The target is holo-[acyl-carrier-protein] synthase from Alphaproteobacteria.

Target sequence: MIVGLGSDLIDIRRVEKTIARFGERFTERCFTEVERLKSDGRKARGASYAKRFAAKEACAKALGTGIARGVFWHEMGVVNLPGGKPTMELTGAAAVHLAALIPAGMEARIHLTITDDYPLAQAFVIIEAV

Starting nanobody, numbered sequentially along its chain: EVQLVESGGGLVQPGGSLTLSCAASGFTLSGNDVAWYRQAPGKKRELVAGILFNGFTIYMDSVKGRFTISRDNAKNSVYLQMNSLRAEDTAVYYCATDKEDEFDLGGDNQEFDLWGQGTLVTVSS

Computed backbone of the complex, before any changes:
């Protein structure tokens, strides 16, 4: 049963500008250590950050909460499964909101896909109760 | 015409407060990074505070806890509330942003492309 759906589209150049101007003050506030390690090791560093930014926005939309002034940014982390498939890992208040969507006796399953075609990055999130 | 106009500078005693404003005309500030910089005589221009495209606020260590940046989208303006002012805060204050989201692909992205003319803040007894 689908209980949430969200998408986001962002201009990679906007994220690149913010990273160039504010550096770690932005990336450490917005992204998890796992996300930063993954993105900082990529040739297309800005695109990697932009896809993860879009993933967090899409996830917040799927939860029905939105994102207000950076609340929940660290609590919605993109991680990779064995084999490289991306998914979302939710913690803290984001995990509480996720649990509130799921009927008793069921569990949450999060589906994430991310892509980029410069200058755009895109994410889709589906939250499923199974 | 696309421009930023700062106001609110002036002479203030140590420990005093000022509110700077930065009003945009000809374009929309929402969705853009907006930052305040300052330049004291004989010093390099330095970042003071920023309000980012995603709503995050950031501050330099020397002003954290004393200064607050905010955005009012209805007035198309950004504000810098400066409290507990010190002599070291004396400078010309500039606001900066990028023009529109239709920014050209080939530019150097390390500096903002739209700046105000600046407003002088003097902290002196």

Every structure and binding outcome here is a prediction from modelling and scoring the interface, not a measurement.

The first variant makes two substitutions in the starting nanobody, F56W in CDR2 and F112Q in CDR3, and is predicted to bind far more weakly. Binder F56 originally rests against target R29, C30, G70 and W73, and binder F112 against target R21 and F22. The variant cannot be placed reliably, so crowding by tryptophan and the loss of the ring at 112 are both possible causes. The starting design remains the incumbent.

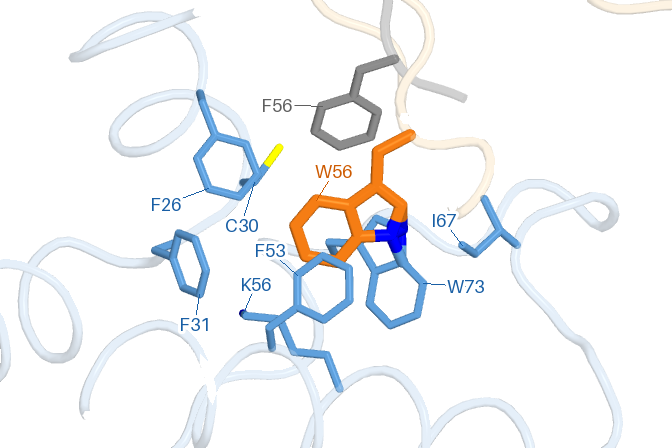
F56W near target F26, C30, F53 and W73, with the old side chain in gray, the new one in orange and target residues in blue. The close-ups each come from a single predicted structure, whose polar contacts are dashed; the discussion ignores those that don't recur across predictions.

F103V and N109E, both in CDR3, are predicted to be harmless. Binder residue 103 shifts from target K17 to R13. Residue 109 also leaves K17 but keeps its backbone hydrogen bond to target R21. Elsewhere, binder D98 loses its salt bridge to K17, and binder F53 parts from target F26. Contact with K17 therefore seems dispensable, but with nothing gained the incumbent stays.

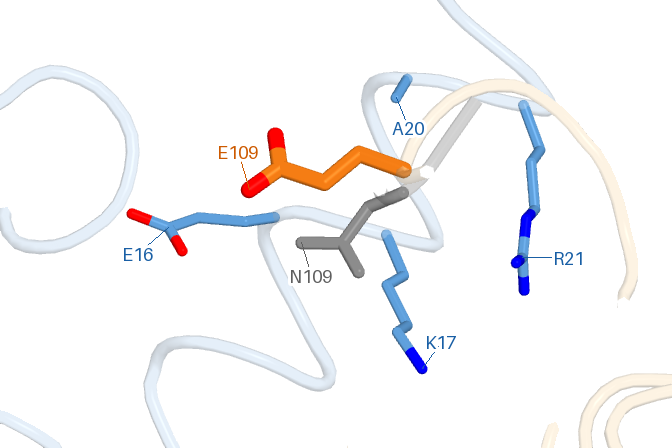
N109E beside target E16, K17, A20 and R21.

With T57A in CDR2, predicted binding is about the same. This binder position hydrogen-bonds to target R29 through its backbone, which alanine does as readily as threonine. The substitution is not adopted here.

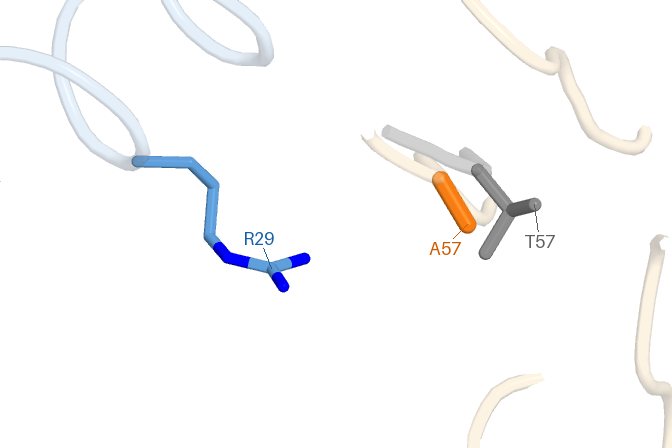
T57A and target R29.

Combining G31Y in CDR1 with D98I in CDR3 is predicted to be harmful. In the incumbent, binder G31 only grazes target R14, while binder D98 forms salt bridges with target K17 and R21. Isoleucine cannot pair with those charges, and tyrosine may not fit where glycine does. The variant yields no dependable model, and the two effects cannot be separated.

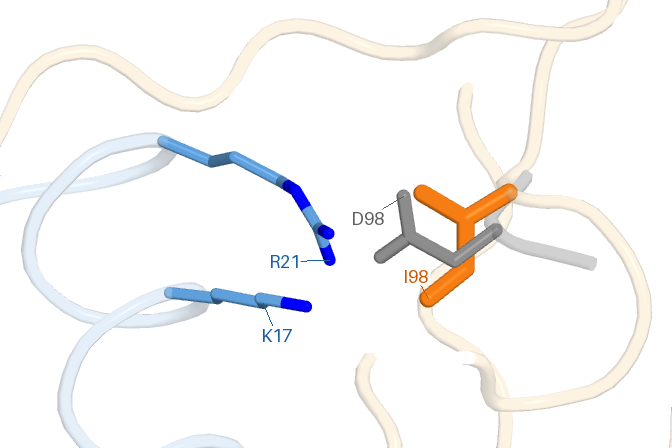
D98I with target K17 and R21.

D98Y on its own is inferior by the score. The tyrosine lies against target R21, but the salt bridges to K17 and R21 are gone, as are the backbone hydrogen bonds from binder N109 and E111 to R21. Binder D33 picks up a salt bridge to that arginine, and binder I58 replaces binder F53 against target F26. These shifts apparently do not compensate, which suggests that the aspartate both matches the charge of R21 and holds it where the CDR3 backbone can reach it.

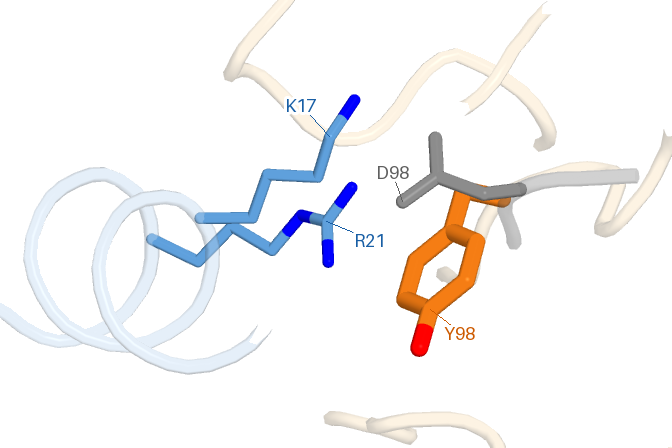
D98Y next to target K17 and R21.

A variant carrying F56L in CDR2 and G107S in CDR3 is predicted to bind more tightly. The leucine keeps the contacts with target R29, C30 and W73 and trades G70 for F26, so its branched side chain may sit better in this largely nonpolar patch. Binder residue 107 has no lasting contact with the target before or after. That makes F56L the likelier cause, although it is not tested alone. Both substitutions pass into the new incumbent.

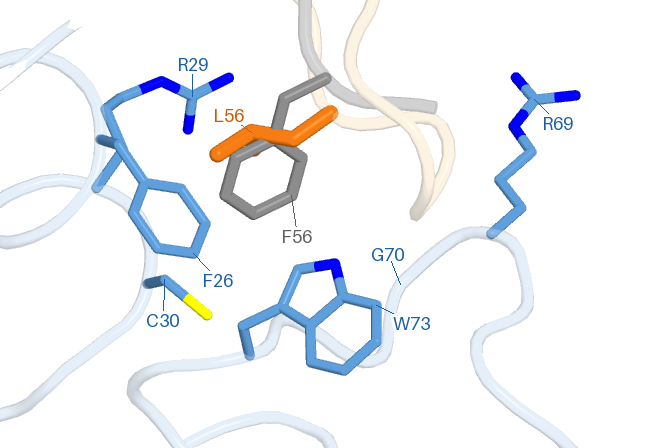
F56L among target F26, R29, C30, G70 and W73.

Together, the CDR3 substitutions D98W, F103E and D108E are predicted to be very harmful. In the incumbent, D98 pairs with target K17 and R21, F103 leans on target R13 and K17, and D108 makes no stable contact. No trustworthy complex emerges for the variant. Losing the charge at 98 is a plausible contributor, given D98Y, but the other changes may add to the damage.

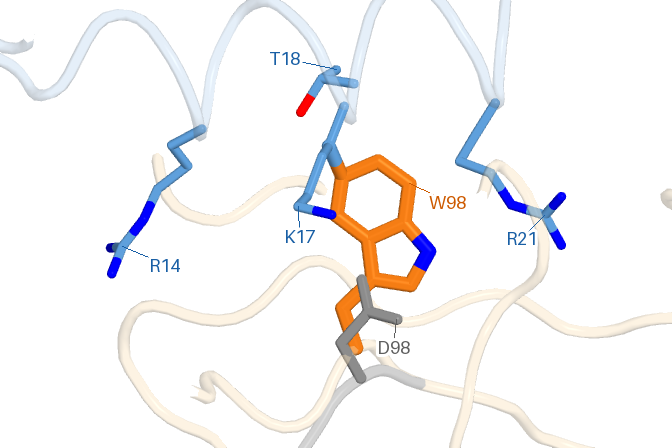
D98W with target R14, K17, T18 and R21.

A35F in CDR1, joined by N54L and L56D in CDR2, is far inferior by the score. Beforehand, binder A35 touches target F22, binder N54 meets target F53 and W73, and binder L56 covers the neighbouring patch around target F26 and C30. The variant's binding mode is uncertain. Burying aspartate among nonpolar groups is generally costly, and phenylalanine may be too large for position 35, so the result says little about N54L itself.

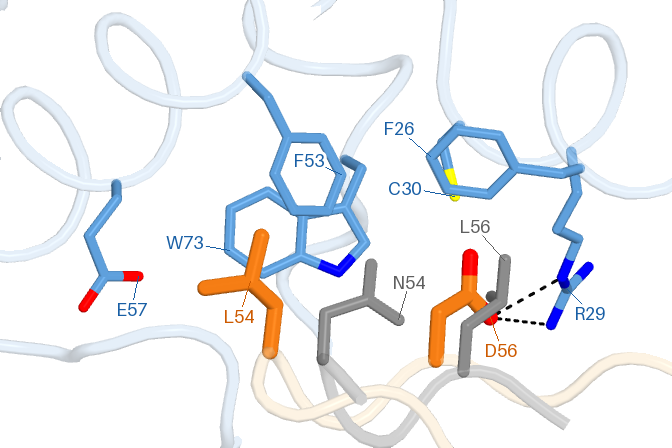
N54L and L56D near target F26, R29, C30, F53 and W73.

D101E in CDR3 leaves predicted binding essentially unchanged. Neither acid engages the target steadily. Nearby, binder Q110 takes over from N109 in making a backbone hydrogen bond to target R21, and binder F103 lets go of target R13 and K17. The loop seems to have several comparable arrangements, and the incumbent is retained.

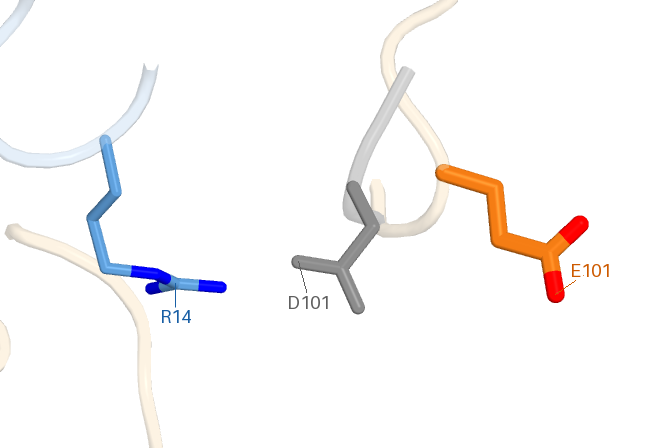
D101E and target R14.

The CDR3 variant F112D is predicted to bind more weakly. Phenylalanine lies against target R21 and F22, whereas aspartate finds no steady partner. The backbone bonds from binder N109 and E111 to R21 also disappear. Binder Y37 gains a hydrogen bond to R21, binder I58 reaches target F26, and binder D98 swaps target K17 for R14, but the balance is still unfavorable. A ring at 112 probably supports the arginine in a way that an extra negative charge does not.

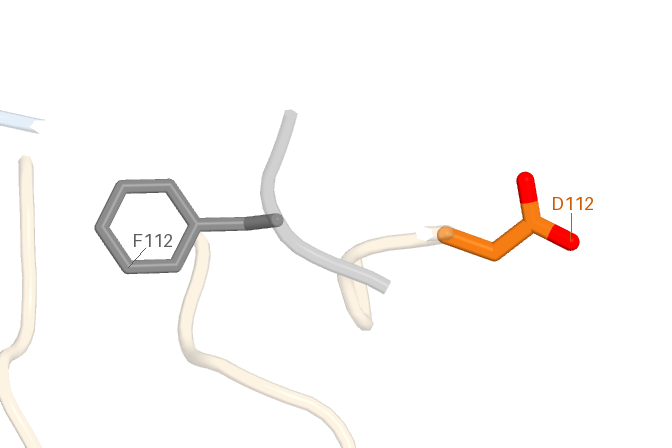
F112D, with the old binder laid onto the new pose and no target residue close enough to draw.

Making N32D in CDR1, F53T in CDR2 and D98Q in CDR3 at once is predicted to be strongly harmful. In the incumbent, N32 hydrogen-bonds to target R14, and binder F53 nestles among target I10, R14, T18, F26 and F53. Threonine is probably too small to fill that space, and glutamine at 98 lacks the charge for salt bridges to target K17 and R21. These remain inferences, since the variant settles into no convincing position.

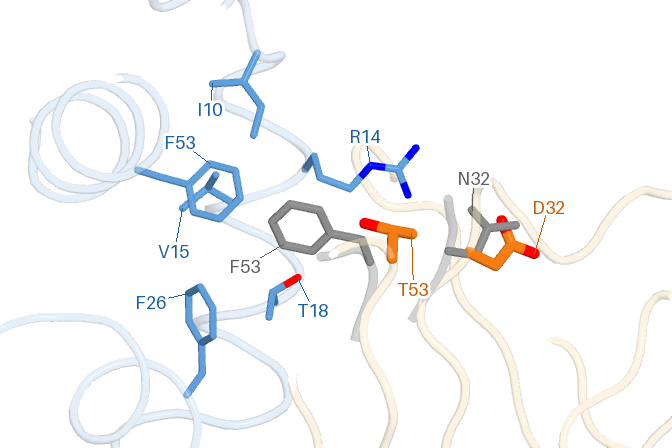
F53T and N32D, laid onto the earlier design's pose, with target I10, R14, T18, F26 and F53.

N54F in CDR2 is predicted to be helpful. Asparagine touches target F53 and W73, and phenylalanine keeps both while extending to target F26 and C30. A nonpolar ring plausibly suits this aromatic pocket better than an amide, which gives up bonds to water on burial. Elsewhere, binder L105 meets target R13, and binder Q110 replaces N109 at target R21. Binder F53 loses target T18, and binder D98 loses target K17 while keeping R21. This variant becomes the incumbent.

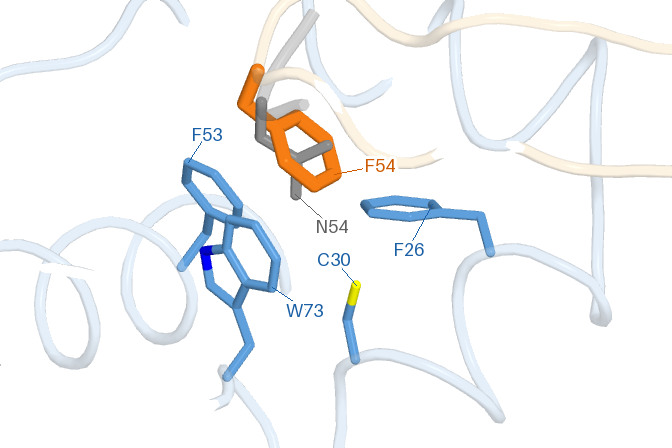
N54F among target F26, C30, F53 and W73.

With F53D in CDR2 and D98Q in CDR3, the nanobody is predicted to bind much more weakly. Binder residue 53 exchanges its packing against target I10, R14 and F53 for a salt bridge to R14, and residue 98 goes from a salt bridge to a hydrogen bond with target R21. Binder F54 loses target C30 and binder F103 loses target K17, though binder L56 gains target F26. Both new side chains find polar partners, yet these seem a poor return for the ring at 53 and the charge at 98. The share due to each is unknown.

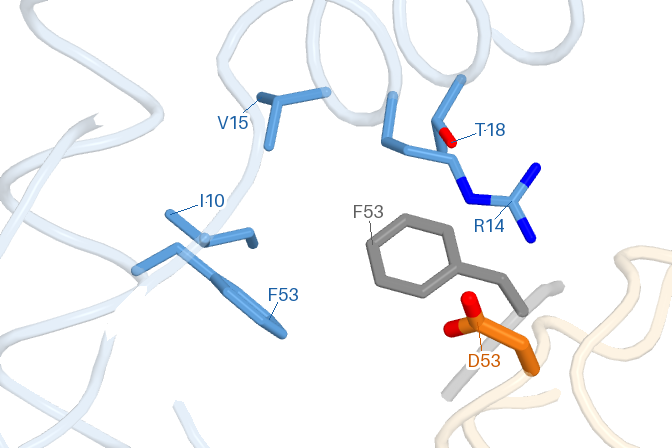
F53D with target I10, R14, V15, T18 and F53.

T57A in CDR2, combined with D101S and F112Y in CDR3, is superior by the score. Binder residue 57 only brushes target R29 in either form, and residue 101 still has no persistent contact. The tyrosine at 112 stays against target R21 but no longer against F22. Binder M60, in the framework, now meets target R25, and binder N109 regains its backbone bond to R21. Binder Q110 withdraws from target A20 and R21, and binder F103 from target K17. The contacts do not clearly explain the gain, and no single substitution can be credited. All three enter the incumbent.

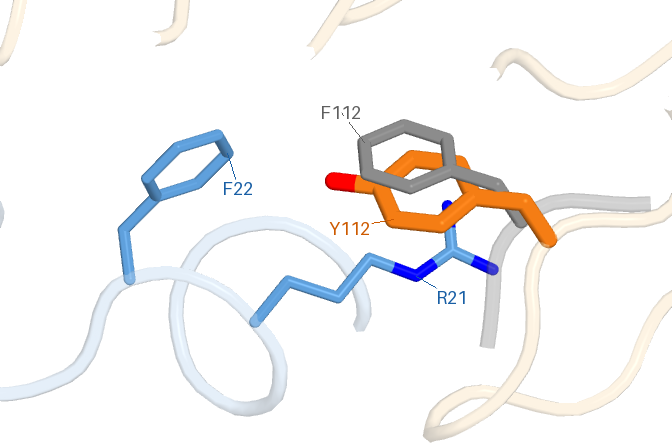
F112Y beside target R21 and F22.

F53K in CDR2 with D98L and Y112G in CDR3 is predicted to be severely harmful. The variant gives up the binder ring that sits against target I10, R14 and F53, along with the salt bridge and ring that hold target R21. Lysine may also be repelled by R14. The modelled complex is too uncertain to show what replaces those contacts.

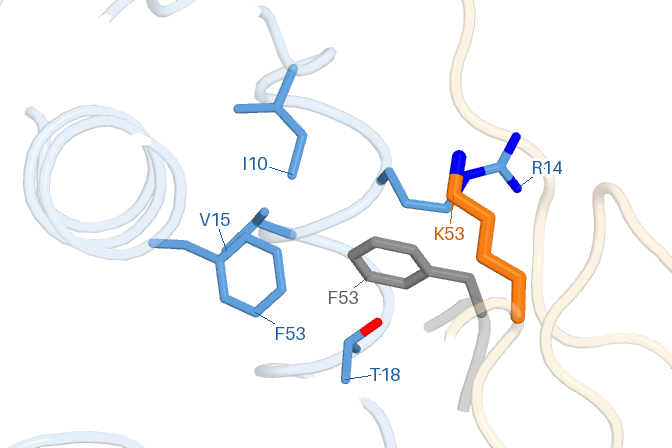
F53K, laid onto the earlier design's pose, near target I10, R14, T18 and F53.

A variant with A35R in CDR1 and D98S and E111D in CDR3 is greatly inferior by the score. In the incumbent, A35 lies just at the edge of target F22, D98 pairs with target R21, and E111 bonds to that arginine through its backbone. No reliable structure shows the new contacts. A long, positive side chain at 35 and the missing charge at 98 are likelier causes than the conservative change at 111.

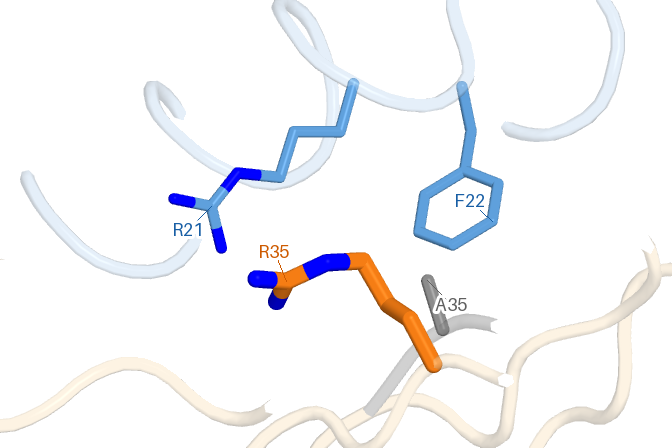
A35R with target R21 and F22.

The best design overall carries F56L, G107S, N54F, T57A, D101S and F112Y. It is predicted to bind far more tightly than the starting nanobody, and its interface is modelled with confidence.

Final sequence: EVQLVESGGGLVQPGGSLTLSCAASGFTLSGNDVAWYRQAPGKKRELVAGILFFGLAIYMDSVKGRFTISRDNAKNSVYLQMNSLRAEDTAVYYCATDKESEFDLGSDNQEYDLWGQGTLVTVSS

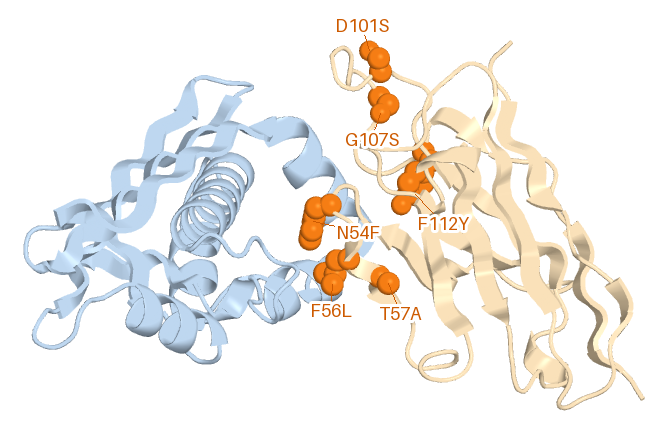
The whole final complex, with the target in pale blue, the binder in pale orange and the side chains that differ from the start as orange spheres.

Against this target, the predictions favor a hydrophobic CDR2 laid over the nonpolar side chains of the helices. Binder F53 sits against target I10, R14 and F53, and binder F54 fills the pocket of target F26, C30, F53 and W73. N54F is the only gain traced to a single substitution. Leucine appears to suit binder position 56, where it ends up against target R29 and F72. Binder D33, L47, L52 and I58 surround target F22, and binder Y59, M60 and D61 engage target R25, although none of these positions is varied.

The predictions also favor a CDR3 gathered around target R21, with aspartate at binder position 98 for the salt bridge, phenylalanine or tyrosine at 112 for packing, and backbone hydrogen bonds from D108, N109 and E111. Contacts with target K17 appear to matter less, and binder positions 57, 101, 103 and 109 each tolerate at least one replacement.

The changes to avoid are those that disturb these two regions. Every variant lacking binder D98 is predicted to bind more weakly, as is F112D. Polar or charged residues at binder position 53, aspartate at 56 and bulky residues at 35 also look unfavorable, though they appear only alongside other substitutions. Even on a surface this rich in arginine, the predictions favor keeping the binder's rings at 53 and 112 over trading them for acids.